Mutating a nanobody against an FHA domain-containing protein

The target was an FHA domain-containing protein from Clostridium perfringens, and the chain shown may be a single domain of it: MSREVRICELCGTVNEPNNSECCNINCGEDLAFVSITVIEDEEVPGNQEENNIKEDSLSNINCASNIDNQHLTENFIRKRTMVLASKSIRNKVDGKSIEIPFEGCILGRDGDVEVEYFQQFPFISNSHASFEYNCDELMIKDEGSTNGTKVNGEKLIPGKALAINEGDAIRLANIEFIVE
The binder was a nanobody of 126 residues, and the starting design was: QVQLQESGGGLVQAGGSLRLSCAASGGTLSLEAVAWFRQAPGKAREFAAGIRDEDGTIDYEDSVKGRFTISRDNAKNTMYLQMNSLKPEDTAVYYCAADTWIPAELLGHEDFYEYWGKGTQVTVSS

Predicted complex (target, then binder):
């Protein structure tokens, strides 16, 4: 599937198409006239150049009609590739890695991805937790699960989104995953 | 970094009593569900007693009902297991376990507890 975004011309952060300002807290650039770009949800490979992000160098430059096009183009491509990299969660007990699609997903025994894998866990709800991207952040929300969702030991309030980062521990009922 | 520490185990004659304590320290998480599990030699670990602060739910494994009493002193961050009328089959390592929240009907399911003590030995001689 593809989705529409606006890519900030100053820092390269991918934004929701209705954002008026870049959601990067170190940027805030006006997006009013930035064209819609269509990106592929399936562009989630380990072969993306994630470590090419140099946001600090890009954010320090006035990018209005900058003539150094080779440098800006390279930084723009690096940031676009980084923004397109999806995140995953891993069950360290069995080694299963679950890729979170850019469009977001619901995880559970009747969810959007890896449904057969989740069928083995009787305490996980049919629609247990949802994941979505908000700018650079991966967000988790409990979907009214029977047995709860926790982040680093703290039970989520159902329906309230929480940002999660690499290394965070996510528990769906009694099953733990680590954000990667 | 929640840590749980059991104390109060030891050797007791059948028919006697022991009181186990479990002190919680080292964290800021509110541990609303606490339980005792036990493991007899050569057997799987099994639920003995549990309590939930949210609604006051208390649950006991059938073989200890009426003999064991779980209680909690929130001012001291300490949970207790009063064990009366002890039998040789109560001989086990007793583990304190806790979690921030567990559904009432799952209080006896060890997979829902994130934090565990190292255990204290209870030996009931005949």
């Amino acid at each position: 599937m593809s989705r529409e975004v606006r890519i900030c011309e100053l820092c390269g952060t991918v934004n929701e198409p209705n954002n008026s300002e870049c959601c990067n807290i170190n940027c805030g650039e006006d997006l009013a006239f930035v064209s819609i770009t269509v990106i592929e949800d399936e562009e989630v490979p380990g072969n993306q150049e994630e470590n090419n992000i140099k946001e600090d160098s890009l954010s320090n430059i006035n990018c209005a009609s900058n003539i150094d096009n080779q440098h800006l183009t390279e930084n723009f491509i690096r940031k676009r590739t980084m923004v397109l990299a999806s995140k995953s969660i891993r069950n360290k007990v069995d080694g299963k890695s679950i890729e979170i699609p850019f469009e977001g997903c619901i995880l559970g025994r009747d969810g959007d991805v890896e449904v057969e894998y989740f069928q083995q866990f009787p305490f996980i709800s049919n629609s247990h937790a949802s994941f979505e991207y908000n700018c650079d952040e991966l967000m988790i929300k409990d979907e009214g699960s029977t047995n709860g969702t926790k982040v680093n030991g703290e039970k989520l309030i159902p329906g309230k989104a929480l940002a999660i980062n690499e290394g965070d521990a996510i528990r769906l009922a009694n099953i733990e995953f680590i954000v990667e | 970094q929640v840590q749980l520490q059991e104390s109060g185990g030891g050797l007791v004659q059948a028919g006697g009593s022991l009181r186990l304590s479990c002190a919680a320290s080292g964290g800021t998480l509110s541990l609303e569900a606490v339980a005792w599990f036990r493991q007899a030699p050569g057997k799987a670990r099994e639920f003995a007693a549990g309590i939930r602060d949210e609604d006051g739910t208390i649950d006991y494994e059938d073989s200890v009902k009426g003999r064991f009493t779980i209680s909690r002193d929130n001012a001291k961050n300490t949970m207790y297991l009063q064990m009366n009328s002890l039998k040789p089959e109560d001989t086990a390592v007793y583990y304190c376990a806790a979690d921030t929240w567990i559904p009432a009907e799952l209080l006896g399911h060890e997979d829902f507890y994130e934090y565990w003590g190292k255990g204290t030995q209870v030996t009931v001689s005949s």

Binder residues are numbered straight along the chain shown, not by an antibody numbering scheme. FHA domains are best known for recognizing phosphorylated threonine in partner proteins. Everything reported here, structures and outcomes alike, came from model predictions; nothing was measured in a laboratory.

The site on the target combined strand residues Lys150, Arg171 and Glu176 with loop residues Phe123, Thr146, Asn147, Gly148, Asn152, Gly153, Glu154, Lys155, Ala173 and Asn174. It therefore offered two positive charges close together, a greasy patch around Phe123 and Ala173, and several polar loop positions.

The nanobody met this site mostly through CDR3, its longest loop. In the starting model, binder Asp99 formed salt bridges with target Lys150 and Arg171, and binder Glu114 formed another with Arg171, although it also sat near the like-charged Glu176. The side chain of Thr100 hydrogen-bonded to the backbone of Gly153. Trp101 lay against Asn147 and Lys155, and its own backbone hydrogen-bonded to Lys150. Phe112 filled the space among Phe123, Asn147, Ala173 and Asn174. Pro103 touched Asn147, Leu106 touched Phe123, and Asp111 touched Asn174. From CDR1, Leu29 rested on Gly153 and Glu154.

In each trial, one or more mutations were made in the parent sequence, meaning the best design so far. A mutant became the new parent only if it was predicted to be better.

Trial 1 combined three CDR3 mutations, Thr100Phe, Pro103Ala and Asp111Trp. The set was predicted to be strongly deleterious, so the starting design remained the parent sequence. In the parent, Thr100 hydrogen-bonded to the backbone of Gly153, Pro103 touched Asn147, and Asp111 touched Asn174. The model could not place the mutant reliably, so its new contacts are unknown. Phenylalanine cannot make the side-chain hydrogen bond that threonine made, which may have contributed, but the three changes cannot be separated.

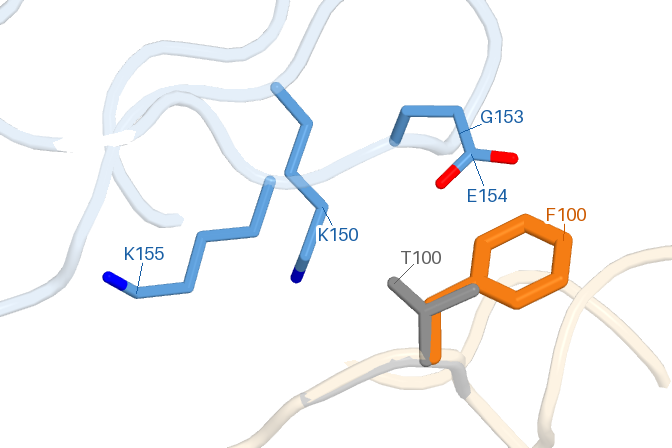
Close-up of Thr100Phe laid onto the earlier design's pose, with the old side chain in gray, the new one in orange, and target residues Lys150, Gly153, Glu154 and Lys155 in blue. In every panel, a dashed line is a polar contact in that particular model; the text counts only contacts that most of the models share.

Trial 2 made Leu106Gln, His109Asn and Asp111Glu together, again in CDR3. By the model, this mutant was more likely to bind, and it became the new parent sequence. Leu106 had only rested on target Phe123; Gln106 kept that contact and added a hydrogen bond to Asn147. Glu111 hydrogen-bonded to Asn174, which Asp111 had merely touched. Residue 109 stayed at the edge of Phe123 in both versions. Elsewhere, Thr100 gained a hydrogen bond to Lys150, while Leu29 lost its contact with Glu154. The new polar contacts with the two asparagines probably helped, though the trial does not show which mutation mattered most.

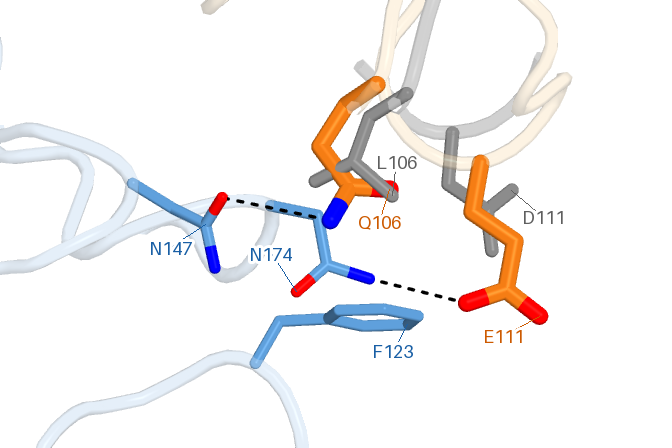
Close-up of Leu106Gln and Asp111Glu with target residues Phe123, Asn147 and Asn174.

Trial 3 tested Glu114Trp alone. It was predicted to impair binding, by a plain margin though not an extreme one, and the parent sequence was kept. Glu114 had held a salt bridge with target Arg171 while sitting uncomfortably near Glu176. Trp114 instead spread over Lys150, Asn152, Gly153, Ala169 and Arg171. Asp99 lost its own salt bridge with Arg171, Thr100 lost its hydrogen bond to Lys150, and the backbone of Phe112 lost one to Arg171. The likely lesson is that a broad new surface did not make up for the missing negative charge beside Arg171.

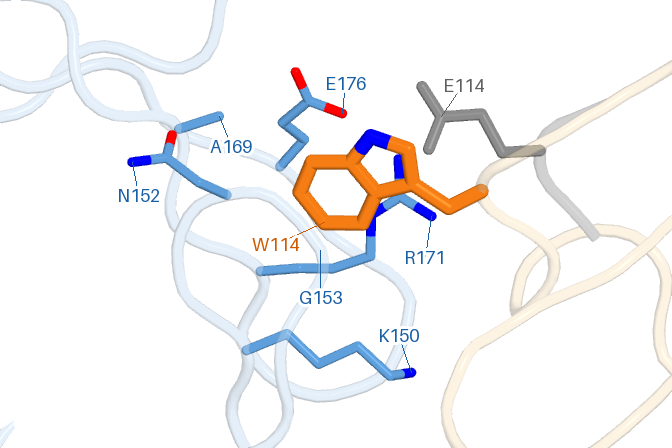
Close-up of Glu114Trp with target residues Lys150, Asn152, Gly153, Ala169, Arg171 and Glu176.

Trial 4 tested Trp101Tyr. The model judged this mutant far less likely to bind, and the parent sequence stood. Trp101 had lain against Asn147, Gly148 and Lys155, with its backbone hydrogen-bonded to Lys150. Tyr101 kept only the contact with Lys155. Both side chains are aromatic, so the loss may reflect tyrosine's smaller size, which left less surface to cover this part of the target.

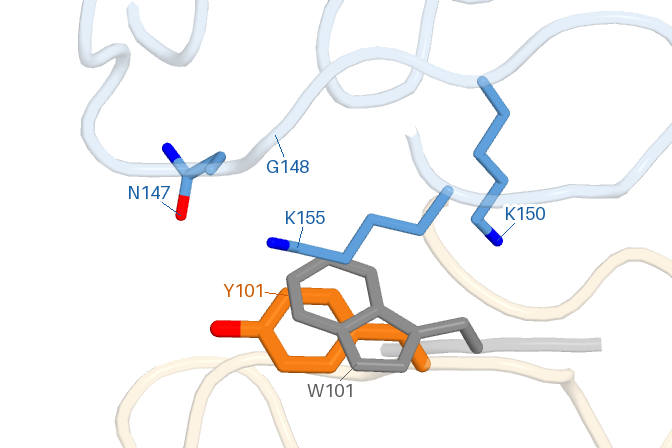
Close-up of Trp101Tyr with target residues Asn147, Gly148, Lys150 and Lys155.

Trial 5 joined Asp99Thr, Phe112Val and Tyr113Trp. The combination was predicted to be strongly deleterious and was not carried forward. Asp99 had bridged to Lys150 and Arg171, and Phe112 had sat among Phe123, Asn147, Ala173 and Asn174, with its backbone hydrogen-bonded to Arg171. Tyr113 had no steady contact with the target. No dependable model of the mutant was obtained. Threonine carries no charge to offer the two basic residues, and valine is much smaller than phenylalanine; either change could have been costly, but the trial cannot divide the blame.

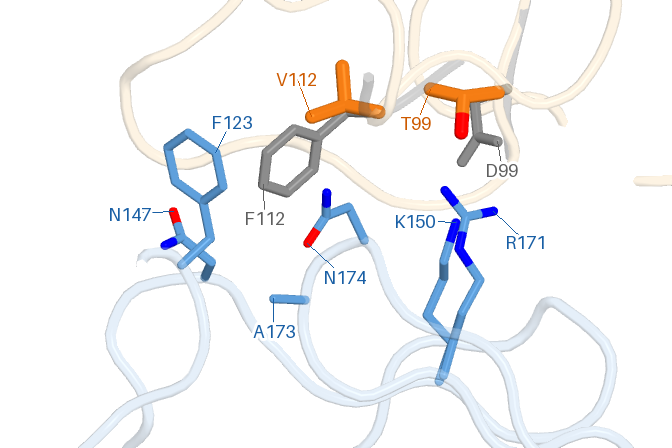
Close-up of Phe112Val and Asp99Thr laid onto the earlier design's pose, with target residues Phe123, Asn147, Lys150, Arg171, Ala173 and Asn174.

Trial 6 brought together Gln106Val, Phe112Leu and Tyr113Ser. It too was predicted to impair binding severely, leaving the parent sequence unchanged. Gln106 had touched Phe123 and hydrogen-bonded to Asn147, while Phe112 had kept its place among Phe123, Asn147, Ala173 and Asn174. The mutant's pose was too uncertain to read. Valine cannot form the hydrogen bond that glutamine did, and leucine lacks an aromatic ring, so both are plausible contributors, with neither isolated.

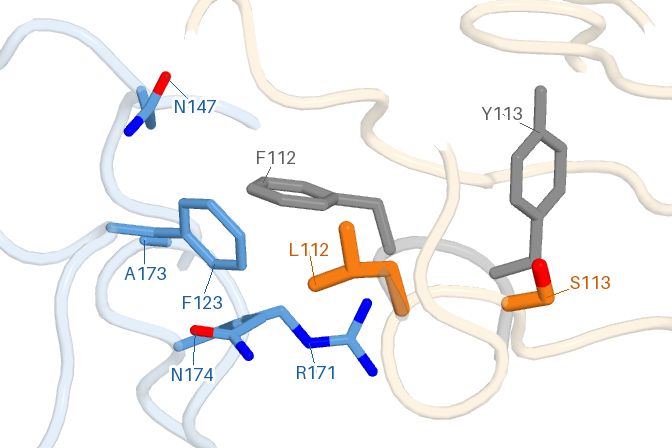
Close-up of Phe112Leu and Tyr113Ser with target residues Phe123, Asn147, Arg171, Ala173 and Asn174.

Trial 7 paired a CDR1 mutation, Leu29Val, with two in CDR3, Pro103Thr and Tyr113Trp. The model rated the mutant far less likely to bind, and it was set aside. In this parent, Leu29 only grazed Asn152, Pro103 rested on Asn147, and Tyr113 made no lasting contact with the target. Where the new side chains would sit could not be predicted with confidence. Such modest starting contacts do not explain so large a drop, and no single mutation can be held responsible.

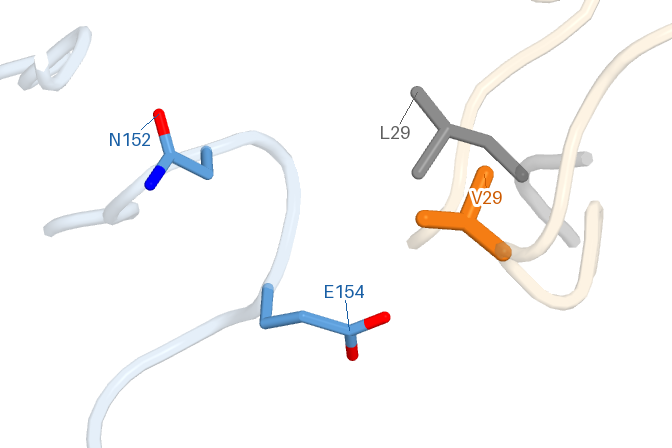
Close-up of Leu29Val with target residues Asn152 and Glu154.

Trial 8 tested Pro103Ala by itself. This mutation was predicted to be beneficial, and the mutant became the new parent sequence. Pro103 had rested on Asn147; the smaller Ala103 only brushed Thr146 and Asn147. Leu29 regained its contact with Glu154, while Thr100 gave up its hydrogen bond to Lys150 but kept the one to the backbone of Gly153. On balance, these contacts do not clearly account for the gain. They do suggest that proline's contact with Asn147 was not essential.

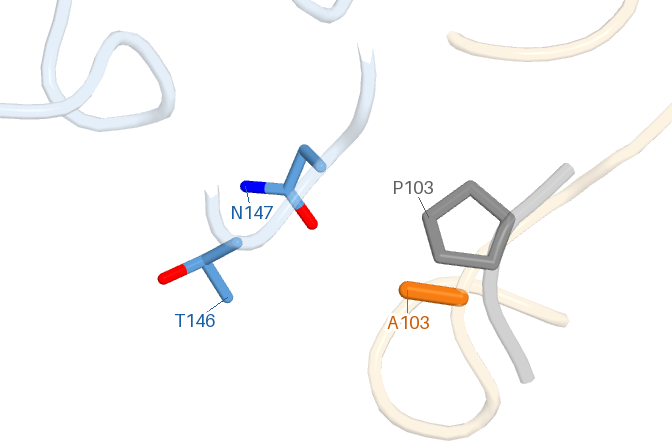
Close-up of Pro103Ala with target residues Thr146 and Asn147.

Trial 9 tested Phe112Tyr. Though small on paper, the mutation was predicted to be strongly deleterious, and the parent sequence was retained. Phe112 had been surrounded by Phe123, Asn147, Ala173 and Asn174. The model gave no trustworthy position for Tyr112. Tyrosine keeps the aromatic ring and adds a polar hydroxyl, so the likeliest inference is that this partly greasy pocket had no good place for the extra group.

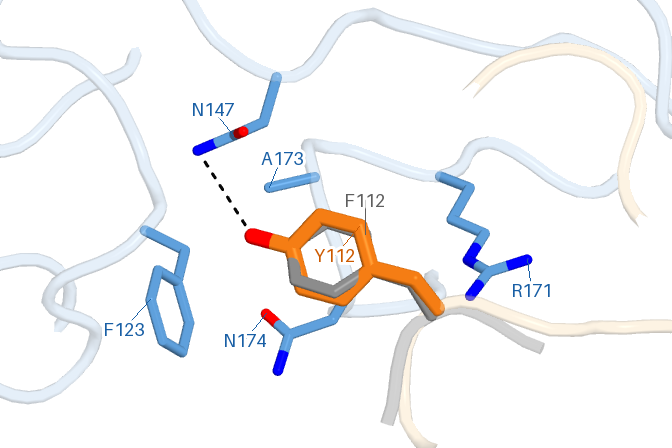
Close-up of Phe112Tyr with target residues Phe123, Asn147, Arg171, Ala173 and Asn174.

Trial 10 tested Thr100Val. It was predicted to impair binding by a large margin, so the parent sequence stayed in place. Thr100 had hydrogen-bonded through its side chain to the backbone of Gly153. Val100, similar in size but without a hydroxyl, rested on Lys150 and Gly153 instead. Glu114 was also no longer close to the like-charged Glu176, yet that relief did not rescue the mutant. The lost hydrogen bond is the most direct explanation.

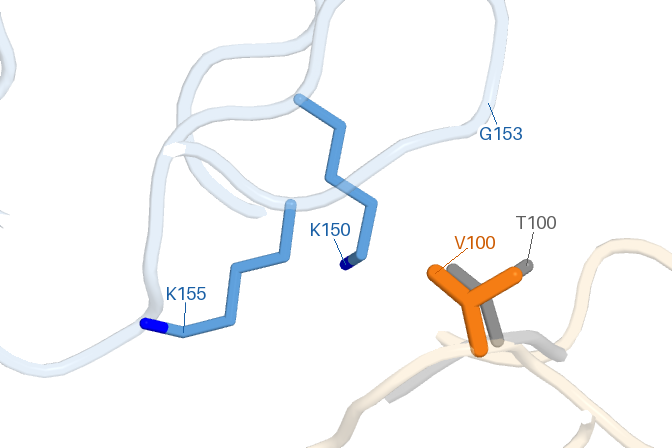
Close-up of Thr100Val with target residues Lys150, Gly153 and Lys155.

Trial 11 made Thr100Phe, Asn109Ile and Glu111Asp at once. By the model, the mutant was much less likely to bind, and it was dropped. Thr100 had held its hydrogen bond to the Gly153 backbone, Asn109 had sat at the margin of Phe123, and Glu111 had both touched and hydrogen-bonded to Asn174. No reliable pose emerged for the mutant. Phenylalanine could not replace threonine's hydrogen bond, which may be part of the reason, but the other two mutations might also have contributed.

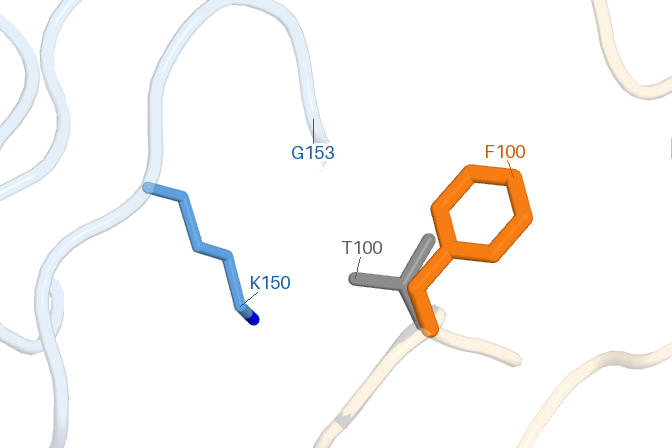
Close-up of Thr100Phe laid onto the earlier design's pose, with target residues Lys150 and Gly153.

Trial 12 tested Asp99Asn. The mutation was predicted to be strongly deleterious, and the parent sequence did not change. Asp99 had formed salt bridges with both Lys150 and Arg171. Asparagine is nearly the same size but neutral, so the loss of charge is the probable cause, even though the mutant itself could not be placed confidently.

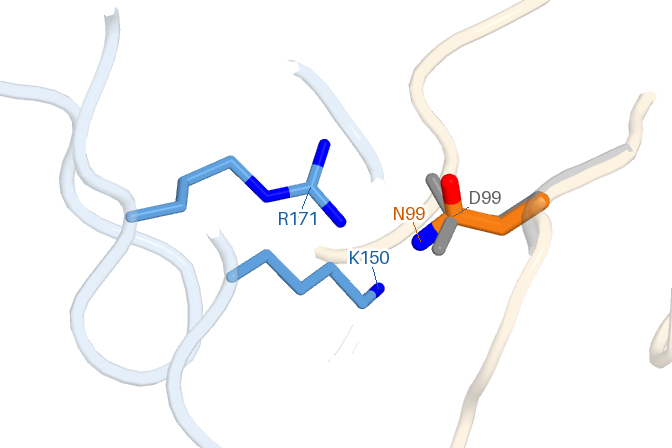
Close-up of Asp99Asn laid onto the earlier design's pose, with target residues Lys150 and Arg171.

Trial 13 tested Asn109Ile. It was predicted to impair binding greatly, and the parent sequence was kept. Asn109 had made only marginal contact with Phe123, whereas Ile109 rested firmly on it, and Gln106 gained a contact with Asn147. Judged by contacts alone, the mutant looked improved, so they do not explain the result. More contact with the target is evidently not always rewarded by the model.

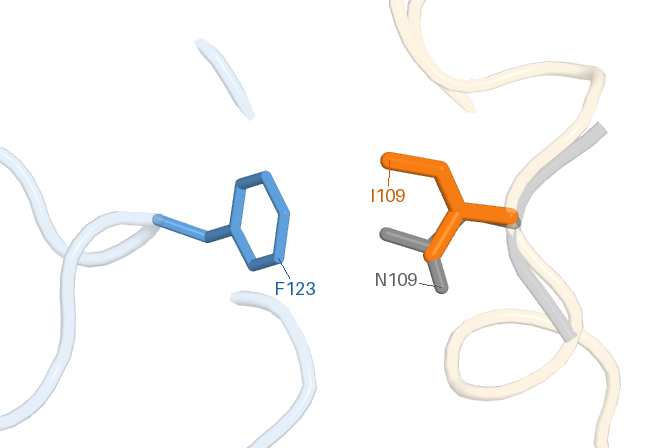
Close-up of Asn109Ile with target residue Phe123.

Trial 14 tested Glu111Thr. The mutant was predicted to be more likely to bind, and it became the new parent sequence. Glu111 had touched Asn174 and hydrogen-bonded to it; the shorter, uncharged Thr111 did both as well. With the same contacts before and after, the source of the gain remains unclear, but a negative charge was evidently not needed here.

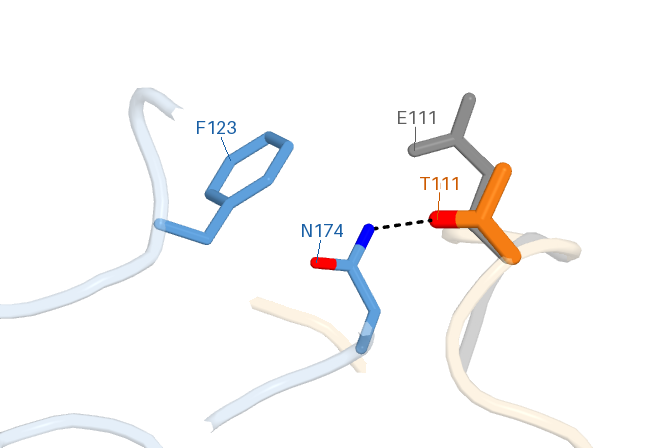
Close-up of Glu111Thr with target residues Phe123 and Asn174.

Trial 15 tested Asp99His. It was predicted to be strongly deleterious, and the parent sequence was unchanged. Asp99 had again bridged Lys150 and Arg171. Histidine cannot supply a negative charge, which probably left the two basic residues without their partner, although the mutant's actual contacts could not be modelled with confidence.

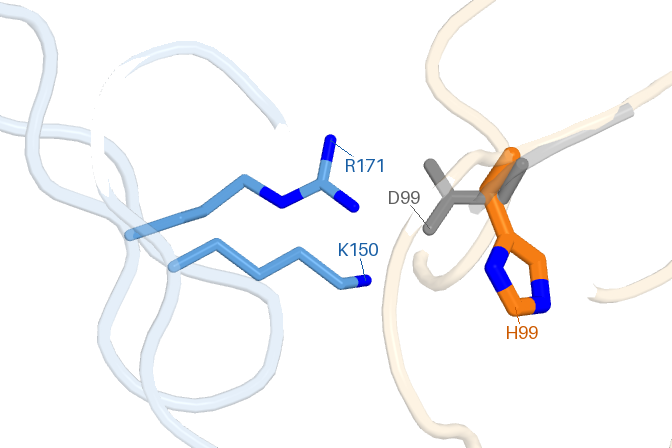
Close-up of Asp99His laid onto the earlier design's pose, with target residues Lys150 and Arg171.

The best design overall was therefore the one from trial 14, which carried Pro103Ala, Leu106Gln, His109Asn and Asp111Thr relative to the start and was predicted to be a far better binder: QVQLQESGGGLVQAGGSLRLSCAASGGTLSLEAVAWFRQAPGKAREFAAGIRDEDGTIDYEDSVKGRFTISRDNAKNTMYLQMNSLKPEDTAVYYCAADTWIAAEQLGNETFYEYWGKGTQVTVSS

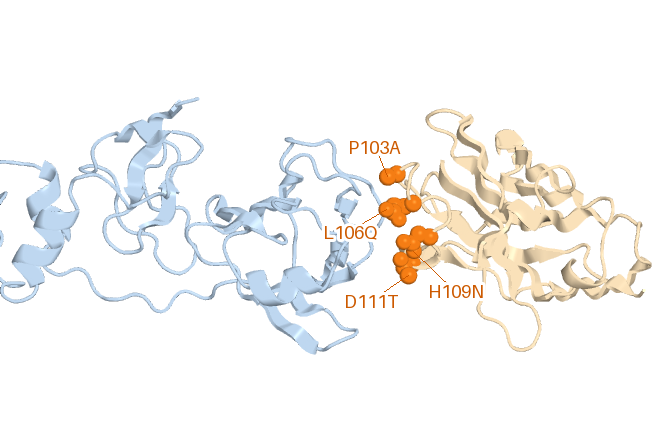
The whole final complex, with the target in pale blue, the binder in pale orange, and the side chains that differ from the start shown as orange spheres.

What does this target want from a binder? The predictions favor a CDR3 that answers its positive charges first. Position 99 should be aspartate, facing Lys150 and Arg171: asparagine and histidine each failed alone, and threonine failed within a group. Position 114 should keep its glutamate for Arg171, despite nearby Glu176, since tryptophan was predicted to be worse.

Position 100 calls for a small side chain that can hydrogen-bond to the Gly153 backbone. Threonine did this; valine failed alone, and phenylalanine appeared only in failing groups. Position 101 favors the full breadth of tryptophan over Asn147 and Lys155, and position 112 favors phenylalanine among Phe123, Asn147, Ala173 and Asn174. Tyrosine was a poor substitute at both.

Around the rim, the preferences are less certain. Alanine was favored over proline at 103, and threonine over glutamate at 111, beside Asn174. Glutamine at 106 and asparagine at 109 arrived together in a successful group, so their separate merits are unproven, but isoleucine at 109 is best avoided. Leu29 supports the interface from CDR1, and its only replacement, valine, was never tested alone; the same is true of the changes at Tyr113, which made no steady contact. Overall, the predictions favor protecting the charged, hydrogen-bonding and aromatic core, and making modest changes at the rim rather than simply adding greasy bulk.